Designing a minibinder for a CAP domain

A site built from strands, loops and helices poses a mixed chemical problem. Polar groups that give up their water need new hydrogen-bond partners, while nonpolar surfaces need side chains of matching shape. Here that site belongs to a CAP domain-containing protein from Comamonadaceae, and the binder has 92 residues.

Target sequence: MPAASPLVWNQRLFSAAAGHARDMATRNYFSHTSLDGRSLAQRVAAEGYLWTSVGENLAGGQATVDGVIAGWLSSPGHCSNLMSRQFEAVGVSCVRQAGSRFGHYWVMVLARP

Starting binder: MRPLSRREQRAVDRLEDELNRLFADEGISIEIEAVIMPPDERGREYYMVAVRVYDEDGNQTEVAYRVGPVRSAALFRFLRRIRRFFREAKAQ

Backbone model:
């Protein structure tokens, strides 16, 4: 693979990630599809990010960012080439919710215009 | 957003079924959703194609793409790229 451009942190992607992490944590579910039926793409567009591609990784229960990243990279069938080569921007959020199924809800959102 | 034509939906469904058979022994499942997005400001329509990969613990990864324009072979070419990607990934 040629050298990929570094991912740049993006506030709008963070807001999409944070909103979804909070929704999953407070409503006690774990899915790329929001309970109101919105997709990842719709959540990112709703934050005002005009995308041509968008990706999302979800994790629950991990207490550290390093543990979360390691889990995503080790997943069989993980679309790492599709995720890493095309994206230029990233936002990551974690929401902790005592009493919820996983306790910690991590959402990473990646995109390119 | 509006649905695909029947021919287009069958192509998506067939690919999804093929990939799930291919990865049945890996403990993952694959979902492919495609819809036609509302027209842009210039009246052009594009597909949104989302690929989701789940492991035994539930949802893990989704990637969605804008593919287009509608009324070309763009969707079918894109589905062939997805098929190739996953078949190559399985072969490793």
């Amino acid at each position: 693979m040629p050298a990929a451009s570094p991912l740049v942190w993006n506030q709008r992607l963070f807001s999409a990630a944070a909103g979804h992490a909070r929704d999953m944590a407070t409503r006690n579910y774990f899915s790329h599809t929001s309970l109101d039926g919105r997709s990842l793409a719709q959540r990112v567009a709703a934050e005002g990010y005009l995308w041509t591609s968008v990706g999302e990784n979800l994790a629950g229960g991990q207490a550290t960012v390093d543990g979360v990243i390691a889990g995503w990279l080790s997943s069989p069938g993980h679309c790492s080439n599709l995720m890493s080569r095309q994206f230029e921007a990233v936002g990551v959020s974690c929401v902790r919710q005592a009493g919820s199924r996983f306790g910690h809800y991590w959402v990473m959102v990646l995109a390119r215009p | 957003m509006r649905p695909l034509s029947r021919r287009e939906q069958r192509a998506v469904d067939r690919l999804e079924d093929e990939l799930n058979r291919l990865f049945a022994d890996e403990g993952i499942s694959i979902e492919i959703e495609a819809v036609i997005m509302p027209p842009d400001e210039r009246g052009r329509e594009y597909y949104m194609v989302a690929v989701r990969v789940y492991d035994e613990d539930g949802n893990q990864t989704e990637v969605a793409y804008r593919v287009g324009p509608v009324r070309s072979a763009a969707l079918f070419r894109f589905l062939r790229r997805i098929r190739r990607f996953f078949r190559e990934a399985k072969a490793q």

All structures and outcomes here are computed, and none has been confirmed by experiment. Each round alters the best design so far, called the parent sequence, and only improvements carry forward. Residues belong to the binder unless identified as the target's.

Problem 1. Loop residue I28 rests against target P76. How would you rate I28L as a change to binding?

Solution. Most likely neutral, by the prediction. L28 keeps target P76 and adds target H78, but the two similar hydrophobic side chains seem to serve equally well.

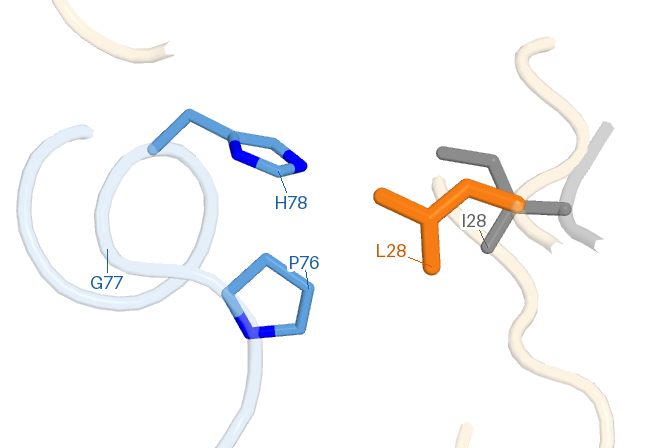
I28L beside target P76 and H78, with the old side chain gray, the new one orange and target residues blue. In every panel, a dashed line is a polar contact in that particular model; the description keeps to bonds found in a majority of the models.

Problem 2. Terminal M1 touches target Q42. T61, in strand 3, hydrogen-bonds to target H32 and N57 and touches target M83. How does M1Q+T61S affect the thermodynamic favourability of binding?

Solution. It is predicted to go up, and both changes enter the parent sequence. Q1 has no lasting contact, while S61 keeps the hydrogen bonds and leaves target M83. Q60 now meets target L58, and R66 bonds to the backbone of target W51. Smaller serine may let the strand settle, though neither change is tested alone.

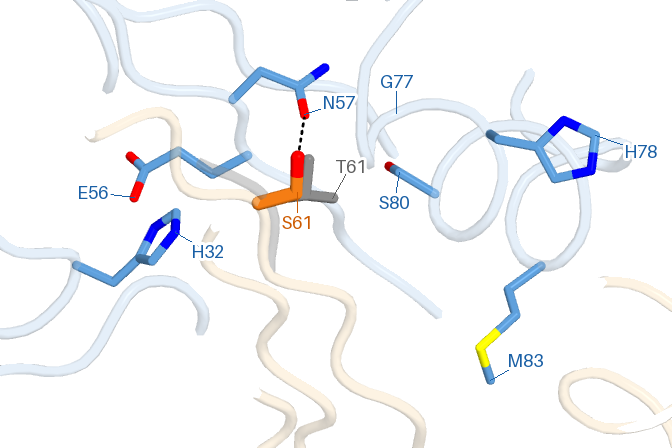
T61S with target H32, N57 and M83.

Problem 3. Y65 in strand 3 lies against target S53 and M83, and F85 in helix 2 against target L82 and M83. If the binder carried Y65F+F85R, would binding get stronger?

Solution. No, predicted binding stays about the same. F65 shifts to target Q86, and binder R85 keeps target L82 but nears the like charge of target R85. New packing by F23 and F86 may offset that repulsion.

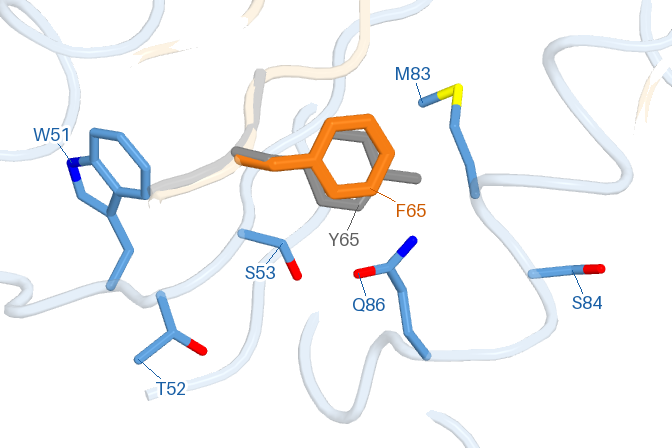
Y65F with target S53, M83 and Q86.

Problem 4. E62 in strand 3 touches target H32 and L40, and its backbone bonds to target H32 and E56. Imagine the parent sequence with only E62V changed. How does its affinity compare?

Solution. Predicted affinity is far lower. V62 keeps the packing and the pairing with target E56 but loses the bond to target H32. A short, branched, nonpolar side chain may be a poor substitute for glutamate's reach and charge.

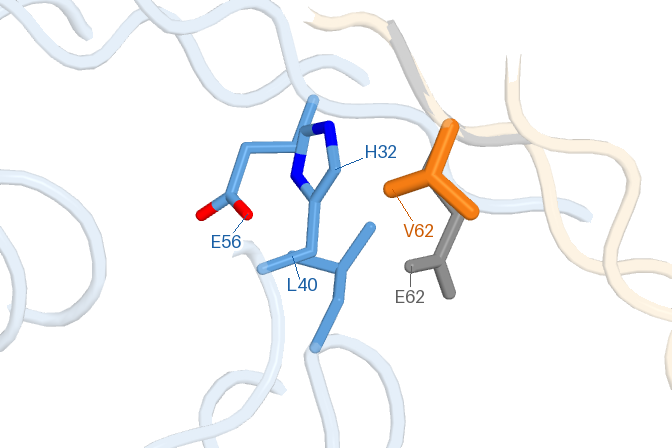
E62V with target H32, L40 and E56.

Problem 5. R66 in strand 3 lies along target W51 and T52 and bonds to their backbones, while terminal Q92 has no stable partner. Would binding be better or worse after R66W+Q92L?

Solution. Much worse, the prediction suggests, and the binder cannot be placed reliably. Rigid tryptophan may not fit where flexible arginine does, although Q92L could contribute.

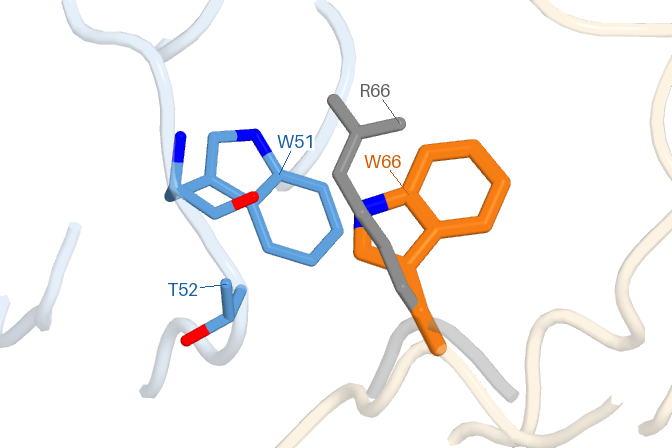
R66W with target W51 and T52.

Problem 6. S61 bonds to target H32 and N57, and F86 in helix 2 touches target C79. Which direction does binding move with S61Q+F86M?

Solution. Downward, as modelled. Q61 preserves the hydrogen bonds, but M86 makes no lasting contact and R66 stops leaning on target W51. The lost packing may be the cost.

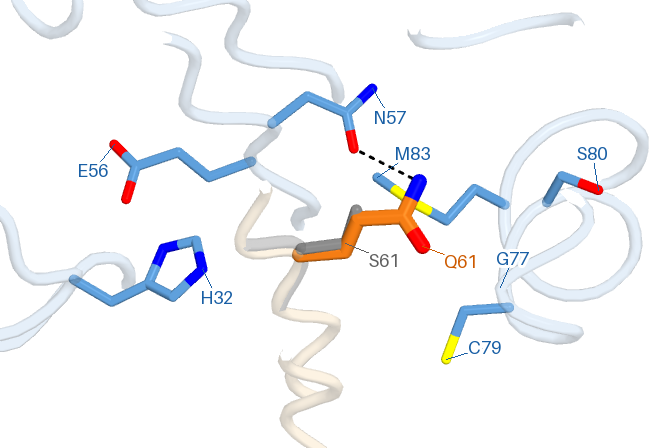
S61Q with target H32, N57 and C79.

Problem 7. E62 pairs with the backbone of target E56, and R66 with that of target T52. Rate E62S+R66I as a change to binding.

Solution. It is predicted to be harmful. The binder sits differently, with S62 pairing to target L58 and I66 touching target W51 and V54. The original side chains may help set the strand's register, meaning which residues line up across the interface.

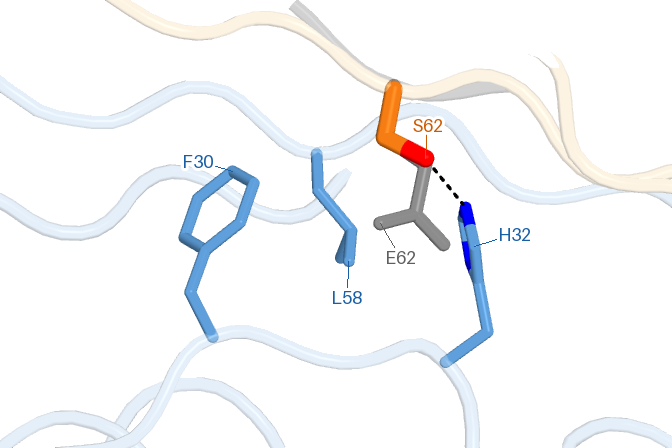
E62S with target F30, H32 and L58, the old binder laid onto the new pose.

Problem 8. E62 lies against target H32 and L40. What does E62G do to the favourability of binding?

Solution. Computed favourability drops sharply, and no dependable binding arrangement emerges. Glycine removes the side chain and loosens the backbone, either of which could undermine strand pairing.

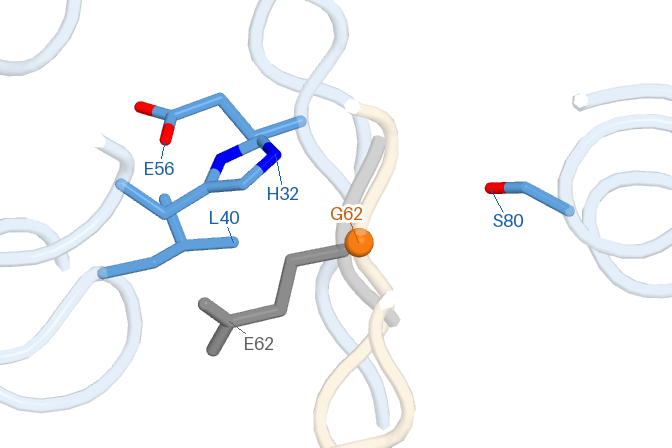
E62G with target H32, L40 and E56.

Problem 9. E62 contacts target H32, L40 and E56, and F86 meets target C79. Would E62N+F86Y strengthen binding?

Solution. No, it is expected to weaken instead. N62 loses target L40 and the bond to target H32, while Y86 only grazes target G77. The links from S61 to target N57 and from R66 to target W51 also go. Asparagine may be too short, but its share of the loss is unclear.

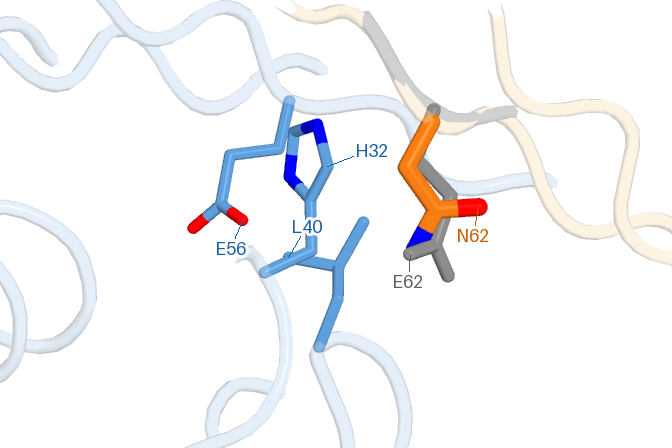
E62N with target H32, L40 and E56.

Problem 10. M48 in strand 2 touches target W51, and E62 touches target H32 and L40. Imagine a version differing only by M48I+E62L. How does its affinity compare?

Solution. Modelled affinity is lower. Both positions keep their contacts and R52 gains target H32, so the contacts do not explain the decline. Glutamate's charge may matter.

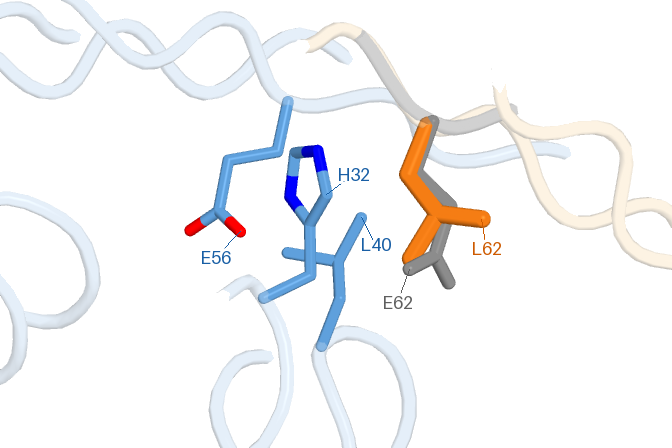
E62L with target H32, L40 and E56.

Problem 11. V63 in strand 3 brushes target V54, G55, S80 and F87, and R66 holds target W51 and T52. Is binding better or worse after V63Q+R66Y?

Solution. Far worse in the prediction, which leaves the binder's placement uncertain. A polar amide replacing valine, or a ring replacing arginine, could disturb the strand.

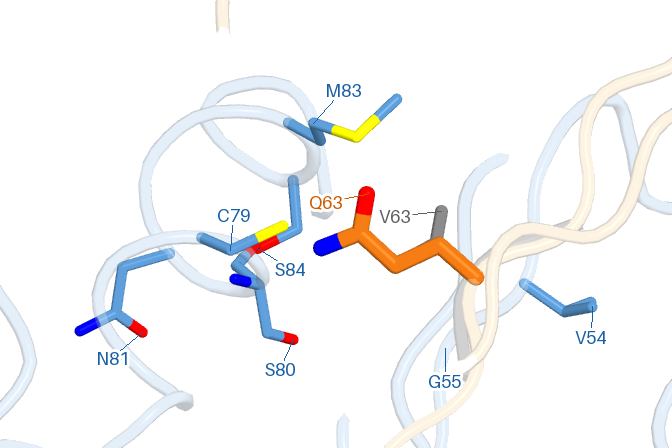
V63Q with target V54, G55 and S80, the variant laid onto the earlier design's pose.

Problem 12. In helix 2, F85 touches target L82 and M83, while A89 has no regular partner. Which way does binding move with F85V+A89S?

Solution. Nowhere much; predicted binding stays flat. V85 keeps target L82, S89 reaches target H78, and R66 loses its bond to target W51. The ring at position 85 appears dispensable.

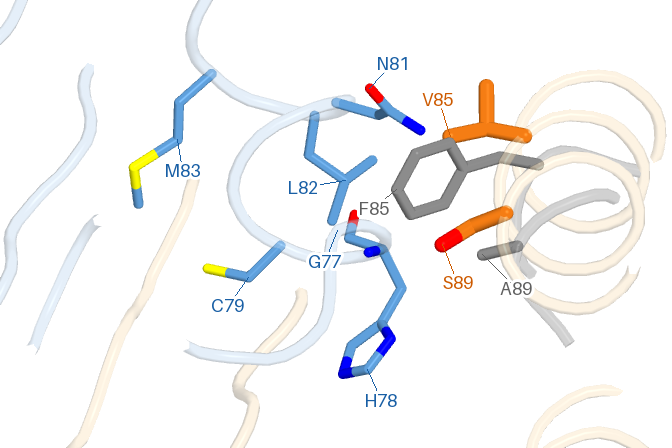
F85V+A89S with target H78, L82 and M83.

Problem 13. I28 now only brushes target P76, and E62 sits against target H32 and L40. How would you rate I28V+E62H?

Solution. Very harmful, by the prediction, with no trustworthy placement of the binder. Histidine probably mimics glutamate poorly in shape and charge, though I28V is not tested separately.

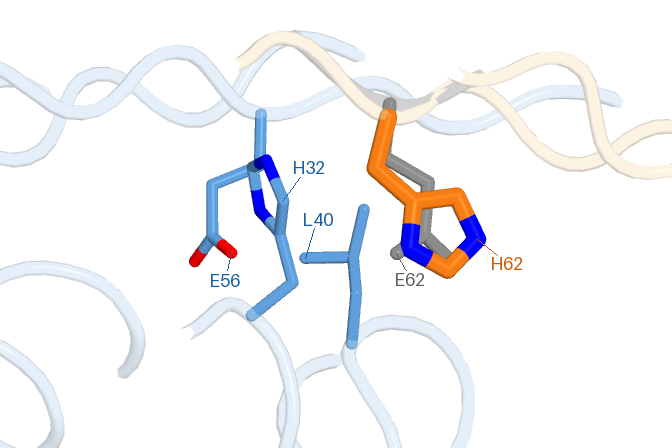
E62H with target H32, L40 and E56.

Problem 14. V51 in strand 2 grazes target M83. How does V51L affect the favourability of binding?

Solution. It goes down in the model. L51 grazes target L82 instead, which explains little. Leucine may suit the binder's own strand less well than valine.

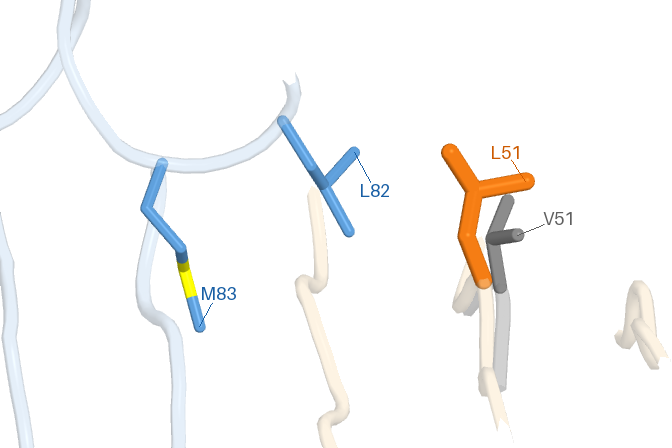
V51L with target L82 and M83.

Problem 15. Q1 has no lasting contact, while E62 meets target H32, L40 and E56. If the binder carried Q1M+E62V, would it bind more strongly?

Solution. No, predicted binding weakens greatly, and no reliable complex emerges. Restoring methionine fails to rescue E62V, which round 4 suggests is the main cause.

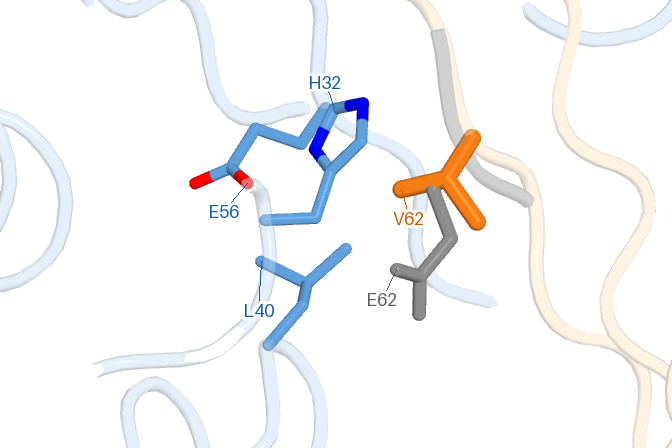
E62V beside target H32, L40 and E56.

Problem 16. Q60 in strand 3 bonds to the backbones of target F30 and L58, and S61 bonds to target H32 and N57. Picture the parent sequence with Q60M+S61N. How does its affinity compare?

Solution. Lower affinity is predicted. M60 packs broadly but loses the bond to target F30, N61 trades target N57 for target S80, and R66 leaves target W51. The added contacts apparently do not repay these losses.

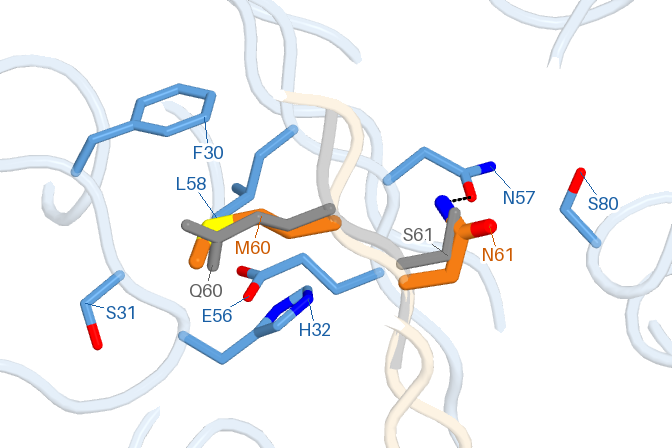
Q60M+S61N with target F30, H32, N57 and L58.

Problem 17. N59 in strand 3 lightly contacts target L58, A59 and S75. Would the binder bind better or worse after N59W?

Solution. Better, according to the prediction, and N59W joins the parent sequence. W59 settles against target A59, Q62, G71 and W72, probably burying surface that asparagine leaves open. Nearby, D57 gains a salt bridge with target R101 and contact with target F102, and G58 pairs with the backbone of target G60. R66 loses its bond to target W51.

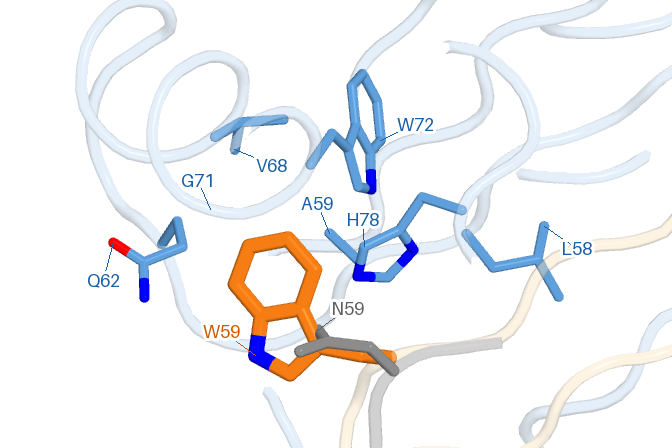
N59W with target A59, Q62, G71 and W72.

Problem 18. Loop residue D57 engages target R101 and F102, and S61 bonds to target H32 and N57. Which direction does binding move with D57Q+S61K?

Solution. Computed binding stays about level. Q57 disengages, and G58 and E62 lose their bonds to target G60 and H32, respectively. However, the long K61 bonds to the backbones of target W72 and S75 and lies along target P76, S80, L82 and M83. Gains and losses plausibly cancel.

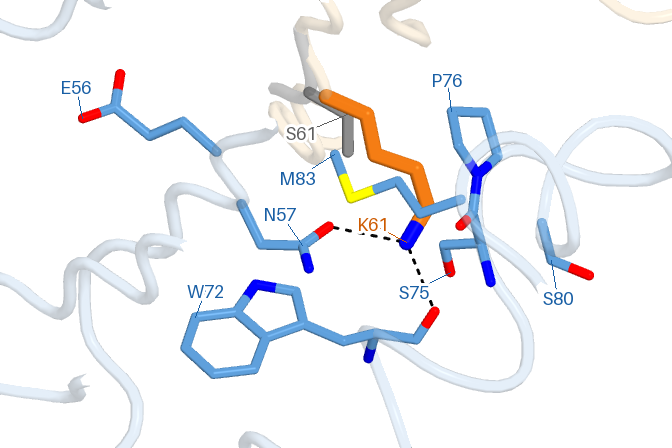
S61K with target N57, W72, S75 and M83.

Problem 19. Neither E56 in strand 2 nor F86 in helix 2 now touches the target consistently. Rate E56R+F86Y as a change to binding.

Solution. It is predicted to be beneficial, and both changes are kept. R56 only skims target G71 and S75, and Y86 has no lasting partner. S61 loses its bond to target N57, and Y65 leaves target S53. These contacts do not explain the gain, and neither change can take sole credit.

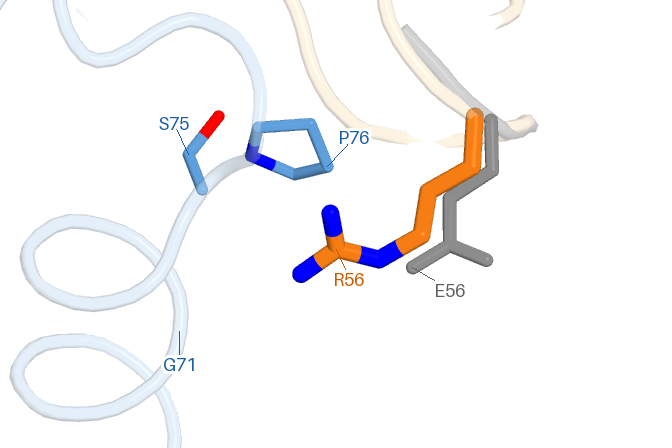
E56R with target G71, S75 and P76.

The best design carries M1Q+E56R+N59W+T61S+F86Y. Its interface is modelled with confidence, and it is predicted to bind far better than the starting binder.

Final binder: QRPLSRREQRAVDRLEDELNRLFADEGISIEIEAVIMPPDERGREYYMVAVRVYDRDGWQSEVAYRVGPVRSAALFRFLRRIRRFYREAKAQ

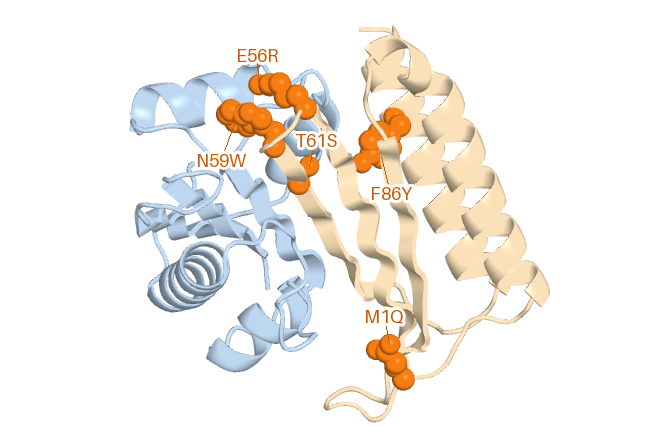
The final complex, with the target pale blue, the binder pale orange and side chains that differ from the start as orange spheres.

For this target, the predictions favour a binder that pairs with its backbone, as G58, Q60, E62, A64 and R66 do with target G60, L58, E56, V54 and T52. They also favour a large aromatic side chain at position 59, covering target A59, Q62, V68, G71 and W72. Tryptophan there is the only change shown to help by itself. Beside it, an acidic residue at position 57 complements target R101.

Side chains along the paired strand matter too. The predictions favour glutamate at position 62, against target H32 and L40, and arginine at position 66, against target T52. Every variant replacing either fares worse, although R66 is never changed alone. On weaker evidence from combined changes, they favour glutamine at 60, serine at 61 and valine at 63, with room for lysine at 61. Positions 28, 65 and 85 look more forgiving.

The changes to avoid, by these predictions, are replacing E62, putting aromatic or branched side chains at position 66, and enlarging V51 to leucine. Extra contacts alone are a poor guide, since several variants gain them with no improvement in predicted binding.